User: The target is a GntR C-terminal domain-containing protein from Mobiluncus.

Target sequence: MVSNEYEDYFDTVLYDVFYEAGTMLGGWLVAAKREALARGNIAAAAEYEAEHIAMLDERDDVGAFDRVAQIAKIEQWHVRCAELDAQKVLVAS

Starting minibinder: SPIYNPELLELLEELIEEAEKVLGKNSKETKELKIALKVALEAGDKVAVYRTVKTAARILRKMDPKNAEKYSKLEKKILDALAKV

Predicted structure:
């Protein structure tokens, strides 16, 4: 659980940060899909695409002023971005 | 120095009026929007104005999707006016 980092944010600021966290993860997933296709791994590419679509659906489902859900998603998506970053280093070597 | 432009200020008032209709005049979120815009304008912070407007329009489109095109058009007008400042 993210600590008190976001507690003082206005609702509109928190929503912006939340929305942008999803955009950032989307960018990582598109890159991961492209890398999988470059390796000929069509199954992995399809999985990254499905994950991206699911994230977009999740983002659309969270209420505009649902601070608890938004903070939880920011944390989850940041962790996922870090995992994709680590996978990129492993695959590139 | 503070951002001053009559066209921009009129359009921002229009955005606030739309937010009042959708979110409620006395809602926390409407009051926060007004404060955020006032602070950004007084600070001369174009980036803060830009982000606040984009996010407000996104919220209005989500909360009142029947009028989404109206909010998108207003957003564009505001961002165009902001670019002149």
């Amino acid at each position: 659980m993210v600590s008190n980092e976001y507690e003082d944010y206005f609702d509109t600021v928190l929503y912006d940060v939340f929305y942008e966290a999803g955009t950032m993860l989307g960018g990582w997933l598109v890159a991961a899909k492209r890398e999988a296709l470059a390796r000929g791994n069509i199954a992995a590419a399809a999985e990254y695409e499905a994950e991206h679509i699911a994230m977009l659906d999740e983002r659309d489902d969270v209420g505009a002023f649902d601070r608890v859900a938004q903070i939880a998603k920011i944390e989850q998506w940041h962790v996922r971005c870090a995992e994709l970053d680590a996978q990129k280093v492993l695959v590139a070597s | 120095s503070p951002i001053y432009n009559p066209e921009l200020l009129e359009l921002l008032e229009e955005l606030i009026e739309e937010a009042e209709k959708v979110l409620g005049k006395n809602s926390k979120e409407t009051k926060e929007l007004k404060i955020a815009l006032k602070v950004a304008l007084e600070a001369g912070d174009k980036v803060a104005v830009y982000r606040t407007v984009k996010t407000a329009a996104r919220i209005l489109r989500k909360m009142d999707p029947k009028n989404a095109e109206k909010y998108s058009k207003l957003e564009k007008k505001i961002l165009d006016a902001l670019a002149k400042v």

All structures and binding outcomes here come from computational prediction, not measurement.

The first trial is Ile59→Asn in the binder. What does it do?

Model: Ile59, on the binder's third helix, rests against the target's Thr12, Tyr15, Ala64 and Phe65. With asparagine there, computed binding goes down sharply. The variant has no reliably predicted binding position, so its contacts are unknown. A polar amide is probably a poor match for this largely nonpolar patch.

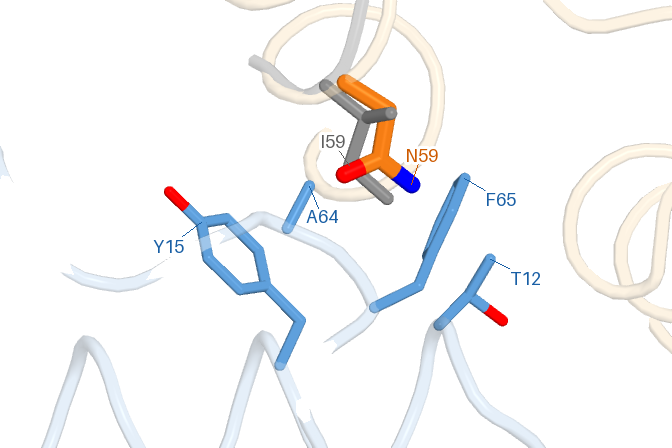
Ile59→Asn overlaid on the parent's pose, with the old side chain gray, the new one orange, and target residues Thr12, Tyr15, Ala64 and Phe65 blue. The close-ups each come from a single predicted structure, whose polar contacts are dashed; some don't hold up in repeat predictions, and the text doesn't count them.

User: What about Lys62→Tyr, further along that helix?

Model: Lys62 hydrogen-bonds to the backbone of Asp60 and Val62 in the target and lies against its Gly63 and Ala64. The edit is computed to be strongly unfavorable, and no dependable complex emerges. A rigid aromatic ring likely cannot reproduce the way lysine's flexible, charged tip reaches both backbone carbonyls.

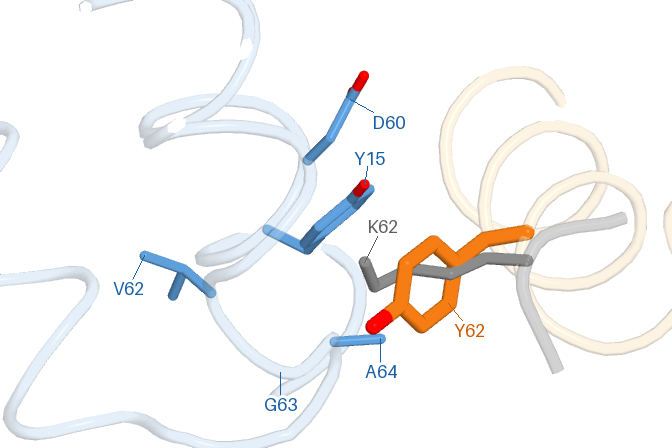
Lys62→Tyr, shown with target residues Tyr15, Asp60, Val62, Gly63 and Ala64.

User: How does Arg58→Glu fare?

Model: Arg58, also on helix 3, leans on the target's Tyr15 and Tyr19. Computed binding goes far down, and the binder's placement becomes uncertain. The target carries Asp16 and Glu20 beside those tyrosines, so a new negative charge may be repelled.

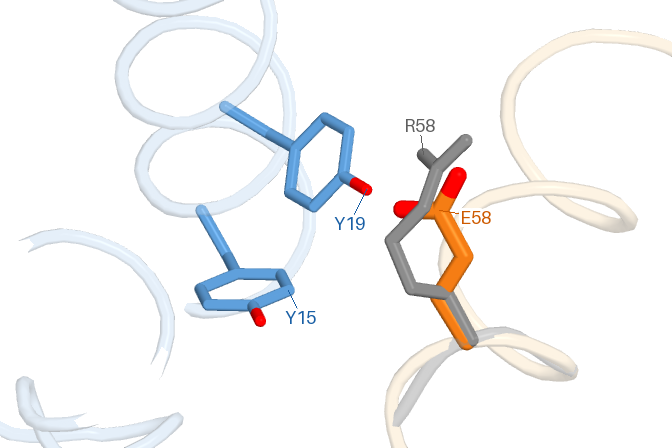
Arg58→Glu on the parent's pose, beside target Tyr15 and Tyr19.

User: And Glu29→Trp, on helix 2?

Model: Glu29 touches the target's Asp11 and Phe65, which puts two negative charges close together. Computed binding is essentially unchanged, and the parent sequence stays. Tryptophan removes the repulsion, keeps both contacts and reaches target Thr12. Elsewhere, binder Thr55 gains target Tyr15 and binder Met63 gains Phe65, while binder Ile59 loses Thr12 and Phe65. These gains and losses may cancel.

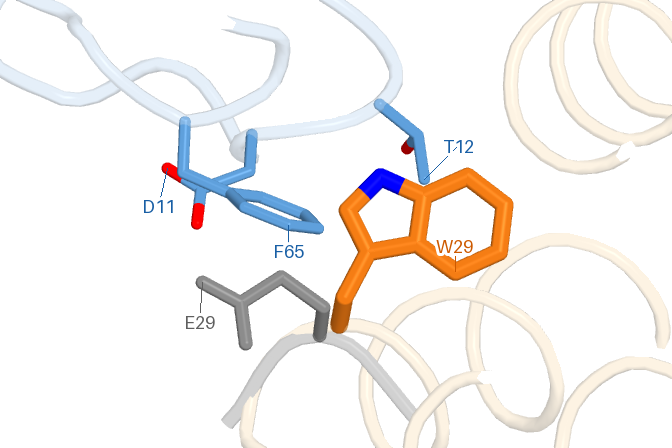
Glu29→Trp, with target Asp11, Thr12 and Phe65.

User: What happens with Ile59→Thr?

Model: This again replaces the isoleucine among the target's Thr12, Tyr15, Ala64 and Phe65. It is computed to be highly unfavorable, with no trustworthy bound arrangement. Threonine shares isoleucine's branching but is shorter and more polar, which suggests that the patch needs nonpolar bulk.

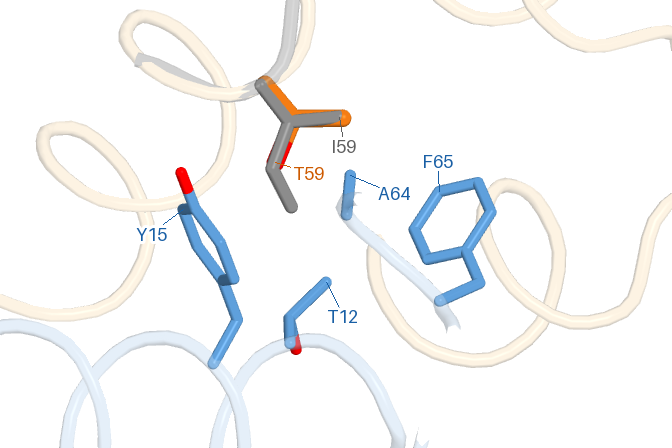
Ile59→Thr on the parent's pose, among target Thr12, Tyr15, Ala64 and Phe65.

User: What does Arg58→Gly do?

Model: It removes the side chain that lies against target Tyr15 and Tyr19. Computed binding goes down steeply, and the binder cannot be placed with confidence. Glycine offers the tyrosines no side chain, and its flexibility may also destabilize helix 3.

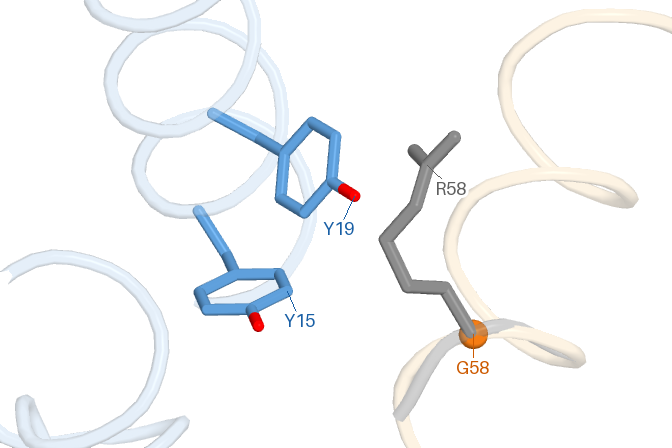
Arg58→Gly overlaid on the parent's pose, near target Tyr15 and Tyr19.

User: How about Glu32→Leu?

Model: Glu32, on helix 2, touches target Phe10 and hydrogen-bonds to the backbone of target Asp11, despite sitting near that residue's negative charge. The edit is computed to be very unfavorable and gives no reliable complex. Leucine removes the charge but cannot accept a hydrogen bond, so the bond plausibly matters more than the repulsion.

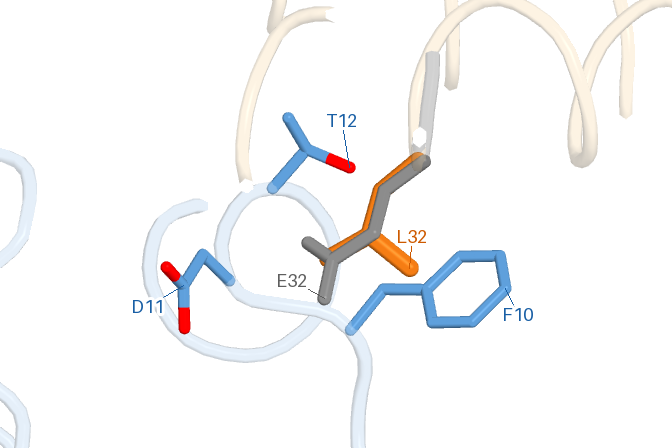
Glu32→Leu on the parent's pose, with target Phe10, Asp11 and Thr12.

User: What is predicted for Lys62→Arg?

Model: The lysine bonds to the target backbone at Asp60 and Val62 and touches Gly63 and Ala64. With arginine, computed binding goes down. Arg62 nevertheless keeps all those contacts and adds a hydrogen bond to target Tyr15. Binder Thr55 also gains Tyr15, while binder Ile59 loses Ala64. The contacts do not clearly explain the decline, though the broader tip may fit less well.

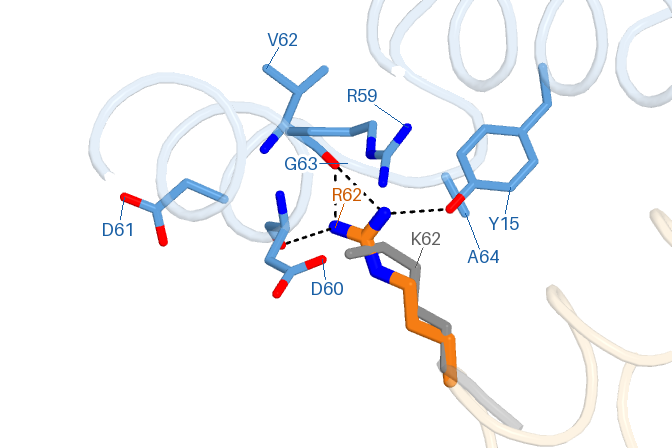
Lys62→Arg, with target Tyr15 and the stretch from Arg59 to Ala64.

User: And Glu29→Gln?

Model: Glu29 sits against target Phe65 and the like-charged Asp11. This edit is computed to be favorable, and the variant becomes the parent sequence. Gln29 keeps both contacts and now hydrogen-bonds to Asp11. Tryptophan also removed the charge, without a net gain, so the benefit likely comes from replacing repulsion with a hydrogen bond while preserving the side chain's size.

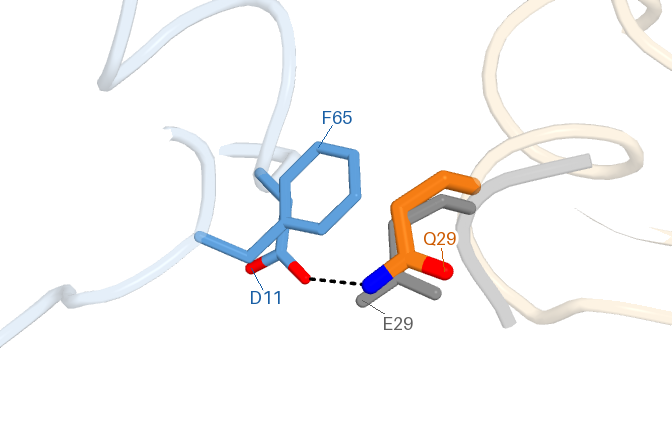
Glu29→Gln, beside target Asp11 and Phe65.

User: What does Tyr71→Phe do?

Model: Tyr71, on the binder's fourth helix, has no consistent contact with the target. The edit is computed to be about neutral and is not carried forward. Phenylalanine does not engage the target either, so the lost hydroxyl appears to matter little.

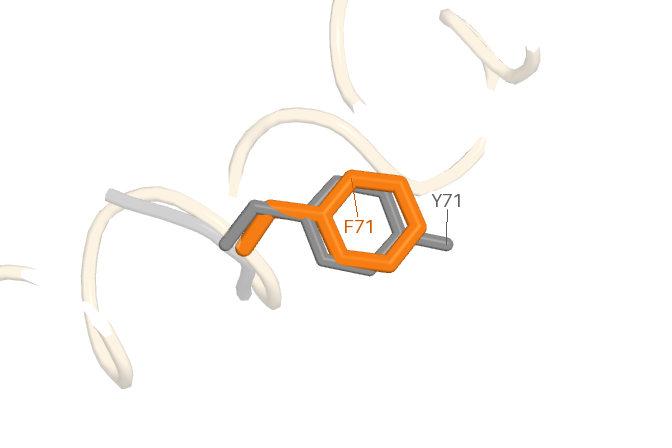
Tyr71→Phe, with no target residue near enough to draw.

User: How does Thr55→Lys turn out?

Model: In the parent sequence, Thr55 on helix 3 touches target Thr12 and Asp16 and hydrogen-bonds to the latter. Computed binding goes down sharply, leaving no well-defined complex. A positive charge near Asp16 looks attractive, but there may be too little room for lysine where the compact threonine sits.

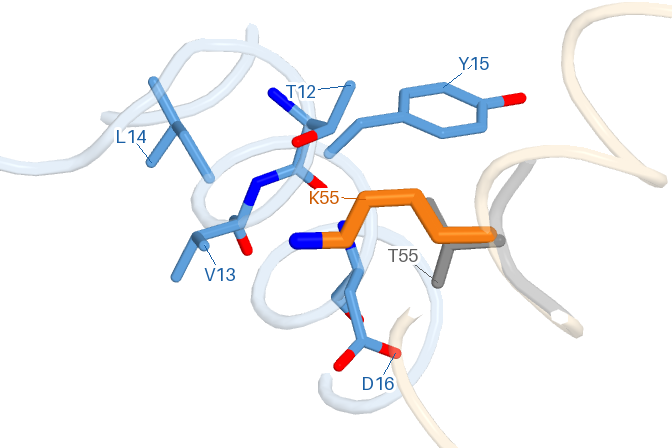
Thr55→Lys on the parent's pose, with target residues Thr12 through Asp16.

User: What about Ala36→Leu?

Model: Ala36, on helix 2, only grazes target Phe10. Computed binding goes up, and Leu36 joins Gln29 in the parent sequence. The leucine nestles against target Phe10 and Val13, probably covering nonpolar surface that alanine left open. Binder Lys28 and Glu32 now also pack against target Asp11, and Glu32 gains a hydrogen bond to the backbone of target Thr12. Lys28 is no longer near the target's like-charged Arg67, although binder Ile59 loses touch with target Ala64.

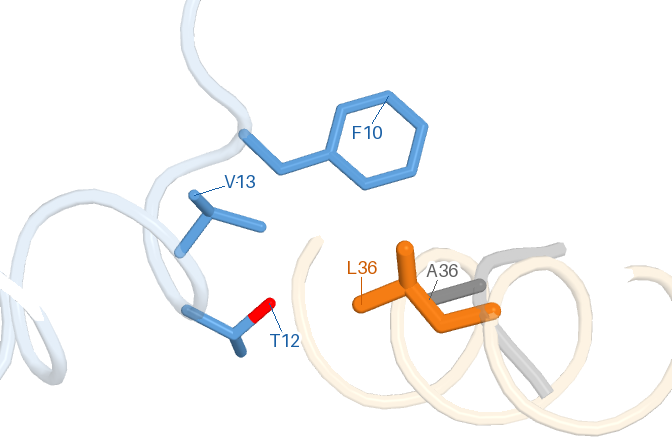
Ala36→Leu, with target Phe10, Thr12 and Val13.

User: What follows from Glu32→Ile?

Model: Glu32 now touches target Phe10 and Asp11, and hydrogen-bonds to the backbone of Asp11 and Thr12 and to the Thr12 side chain. The edit is computed to be strongly unfavorable, with no dependable placement of the binder. Isoleucine's side chain can make none of those bonds, which is the likely cause.

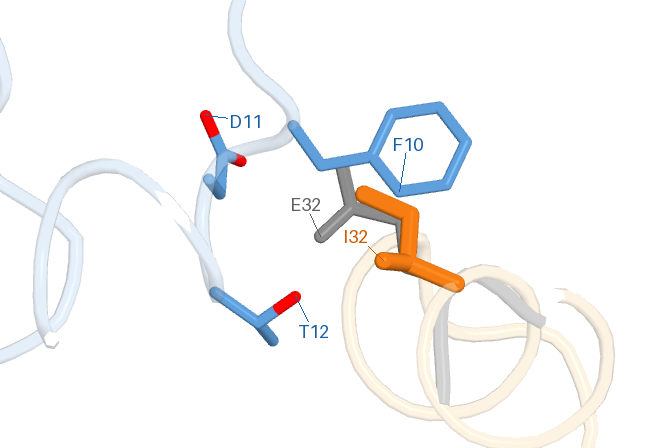
Glu32→Ile on the parent's pose, near target Phe10, Asp11 and Thr12.

User: And Arg58→Phe?

Model: The arginine rests on target Tyr15 and Tyr19. Computed binding goes down by a wide margin, even though Phe58 touches both rings. Binder Thr55 gains target Tyr15 and binder Ile59 regains target Ala64. On helix 2, however, Lys28 and Glu32 lose their packing against target Asp11, Glu32 loses its bond to the Thr12 backbone, and Lys28 is again near target Arg67. The rigid ring may shift the binder at the expense of helix 2.

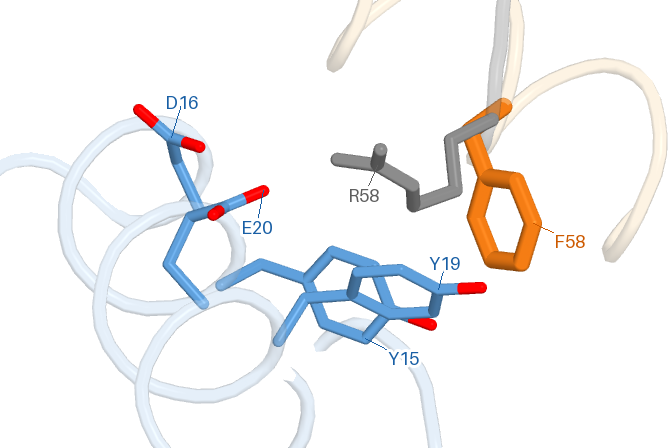
Arg58→Phe, with target Tyr15, Asp16, Tyr19 and Glu20.

User: How does Lys62→Glu compare with the parent sequence?

Model: Lys62 still bonds to the backbone of target Asp60 and Val62, alongside Gly63 and Ala64. Reversing its charge is computed to be unfavorable. Glu62 instead hydrogen-bonds to target Tyr15 and the Ala64 backbone and stays against Ala64, while binder Met63 gains target Phe65. Glutamate cannot donate hydrogen bonds to lysine's carbonyl partners, and the new contacts apparently do not compensate.

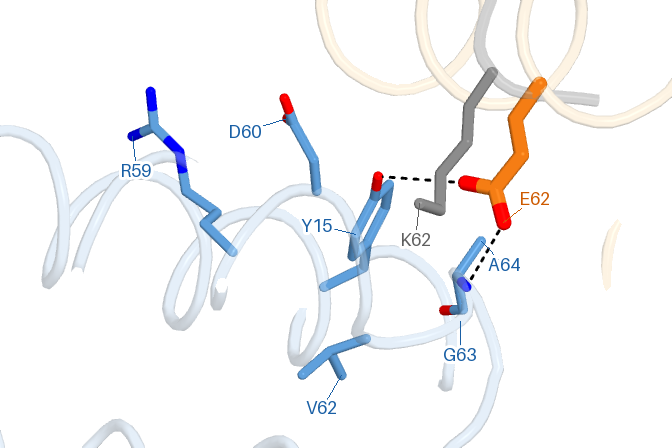
Lys62→Glu, with target residues including Tyr15, Asp60, Val62 and Ala64.

User: What does Glu32→Leu do with Gln29 and Leu36 present?

Model: Here the glutamate lies against target Phe10 and holds Asp11 and Thr12 through hydrogen bonds. Computed binding again goes far down, and the complex is uncertain. The two retained edits do not seem to make this polar anchor dispensable.

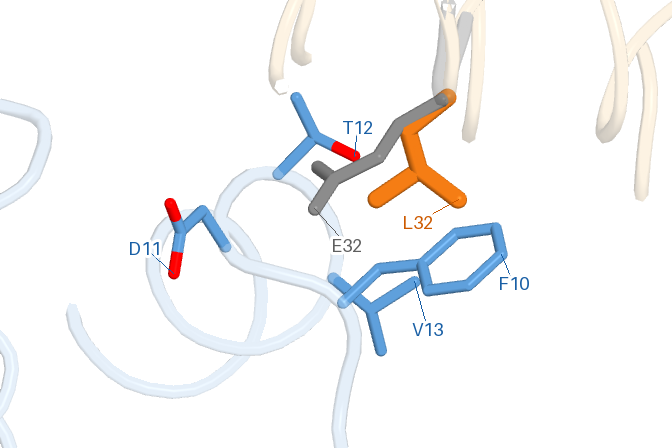
Glu32→Leu on the parent's pose, with target Phe10, Asp11, Thr12 and Val13.

User: What about Arg58→Ser?

Model: Arg58 spans target Tyr15 and Tyr19. With serine, computed binding stays about level, and the parent sequence is kept. Ser58 loses Tyr19 but touches and hydrogen-bonds to Tyr15, while binder Arg51 gains contact with target Glu20. These gains may offset the loss, and they suggest that neither arginine's length nor its charge is essential here.

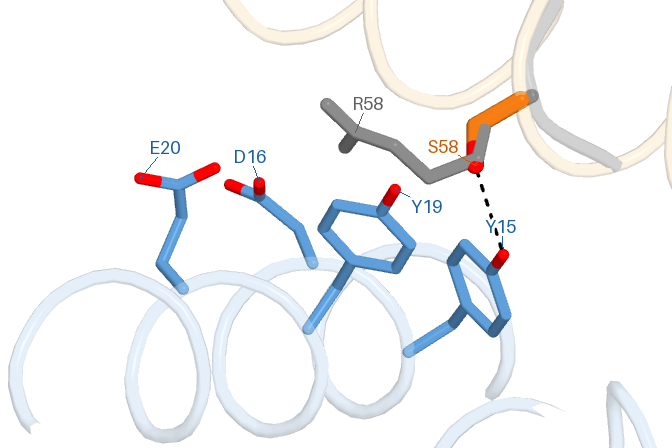
Arg58→Ser, with target Tyr15, Asp16, Tyr19 and Glu20.

User: Which design is best overall?

Model: It is the Glu29→Gln/Ala36→Leu variant, whose binding is computed to be far more favorable than the starting design's, with a confidently predicted interface.

Its sequence is: SPIYNPELLELLEELIEEAEKVLGKNSKQTKELKILLKVALEAGDKVAVYRTVKTAARILRKMDPKNAEKYSKLEKKILDALAKV

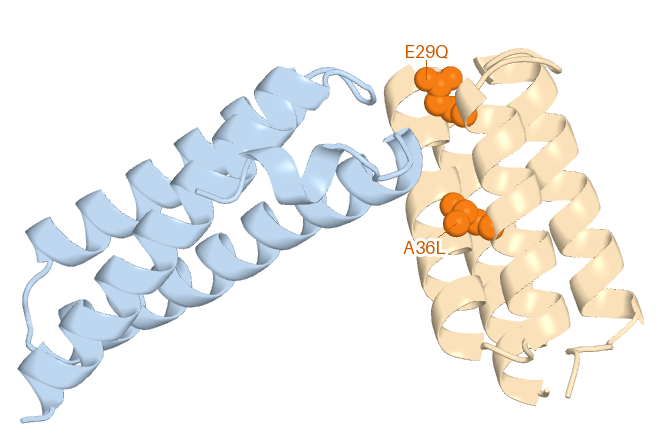
The whole final complex, with the target pale blue, the binder pale orange, and the side chains from Glu29→Gln/Ala36→Leu as orange spheres.

User: What does this target want from a binder?

Model: The predictions favor nonpolar packing combined with well-placed hydrogen bonds, carried mainly by binder helices 2 and 3. On helix 2, they favor a neutral amide at 29 for target Asp11, glutamate at 32 for the backbone of Asp11 and Thr12, and leucine at 36 for Phe10 and Val13. On helix 3, they favor isoleucine's nonpolar bulk at 59 against target Thr12, Tyr15 and Phe65, compact threonine at 55 beside Asp16, and lysine at 62 for the backbone of Asp60 and Val62. Position 58 accepts either arginine or serine next to target Tyr15.

Binder Lys28 and Arg51 form salt bridges to target Asp11 and Asp16, and binder Leu23, Leu33 and Ile35 meet target Phe65, Thr12 and Phe10, respectively, though no trial tests these positions.

The predictions argue against aliphatic replacements at 32, lysine at 55, small polar residues at 59, glutamate, glycine or phenylalanine at 58, and tyrosine, glutamate or even arginine at 62. Although the site is acidic, charge alone is a poor guide, because each side chain's size and hydrogen bonding also appear to matter.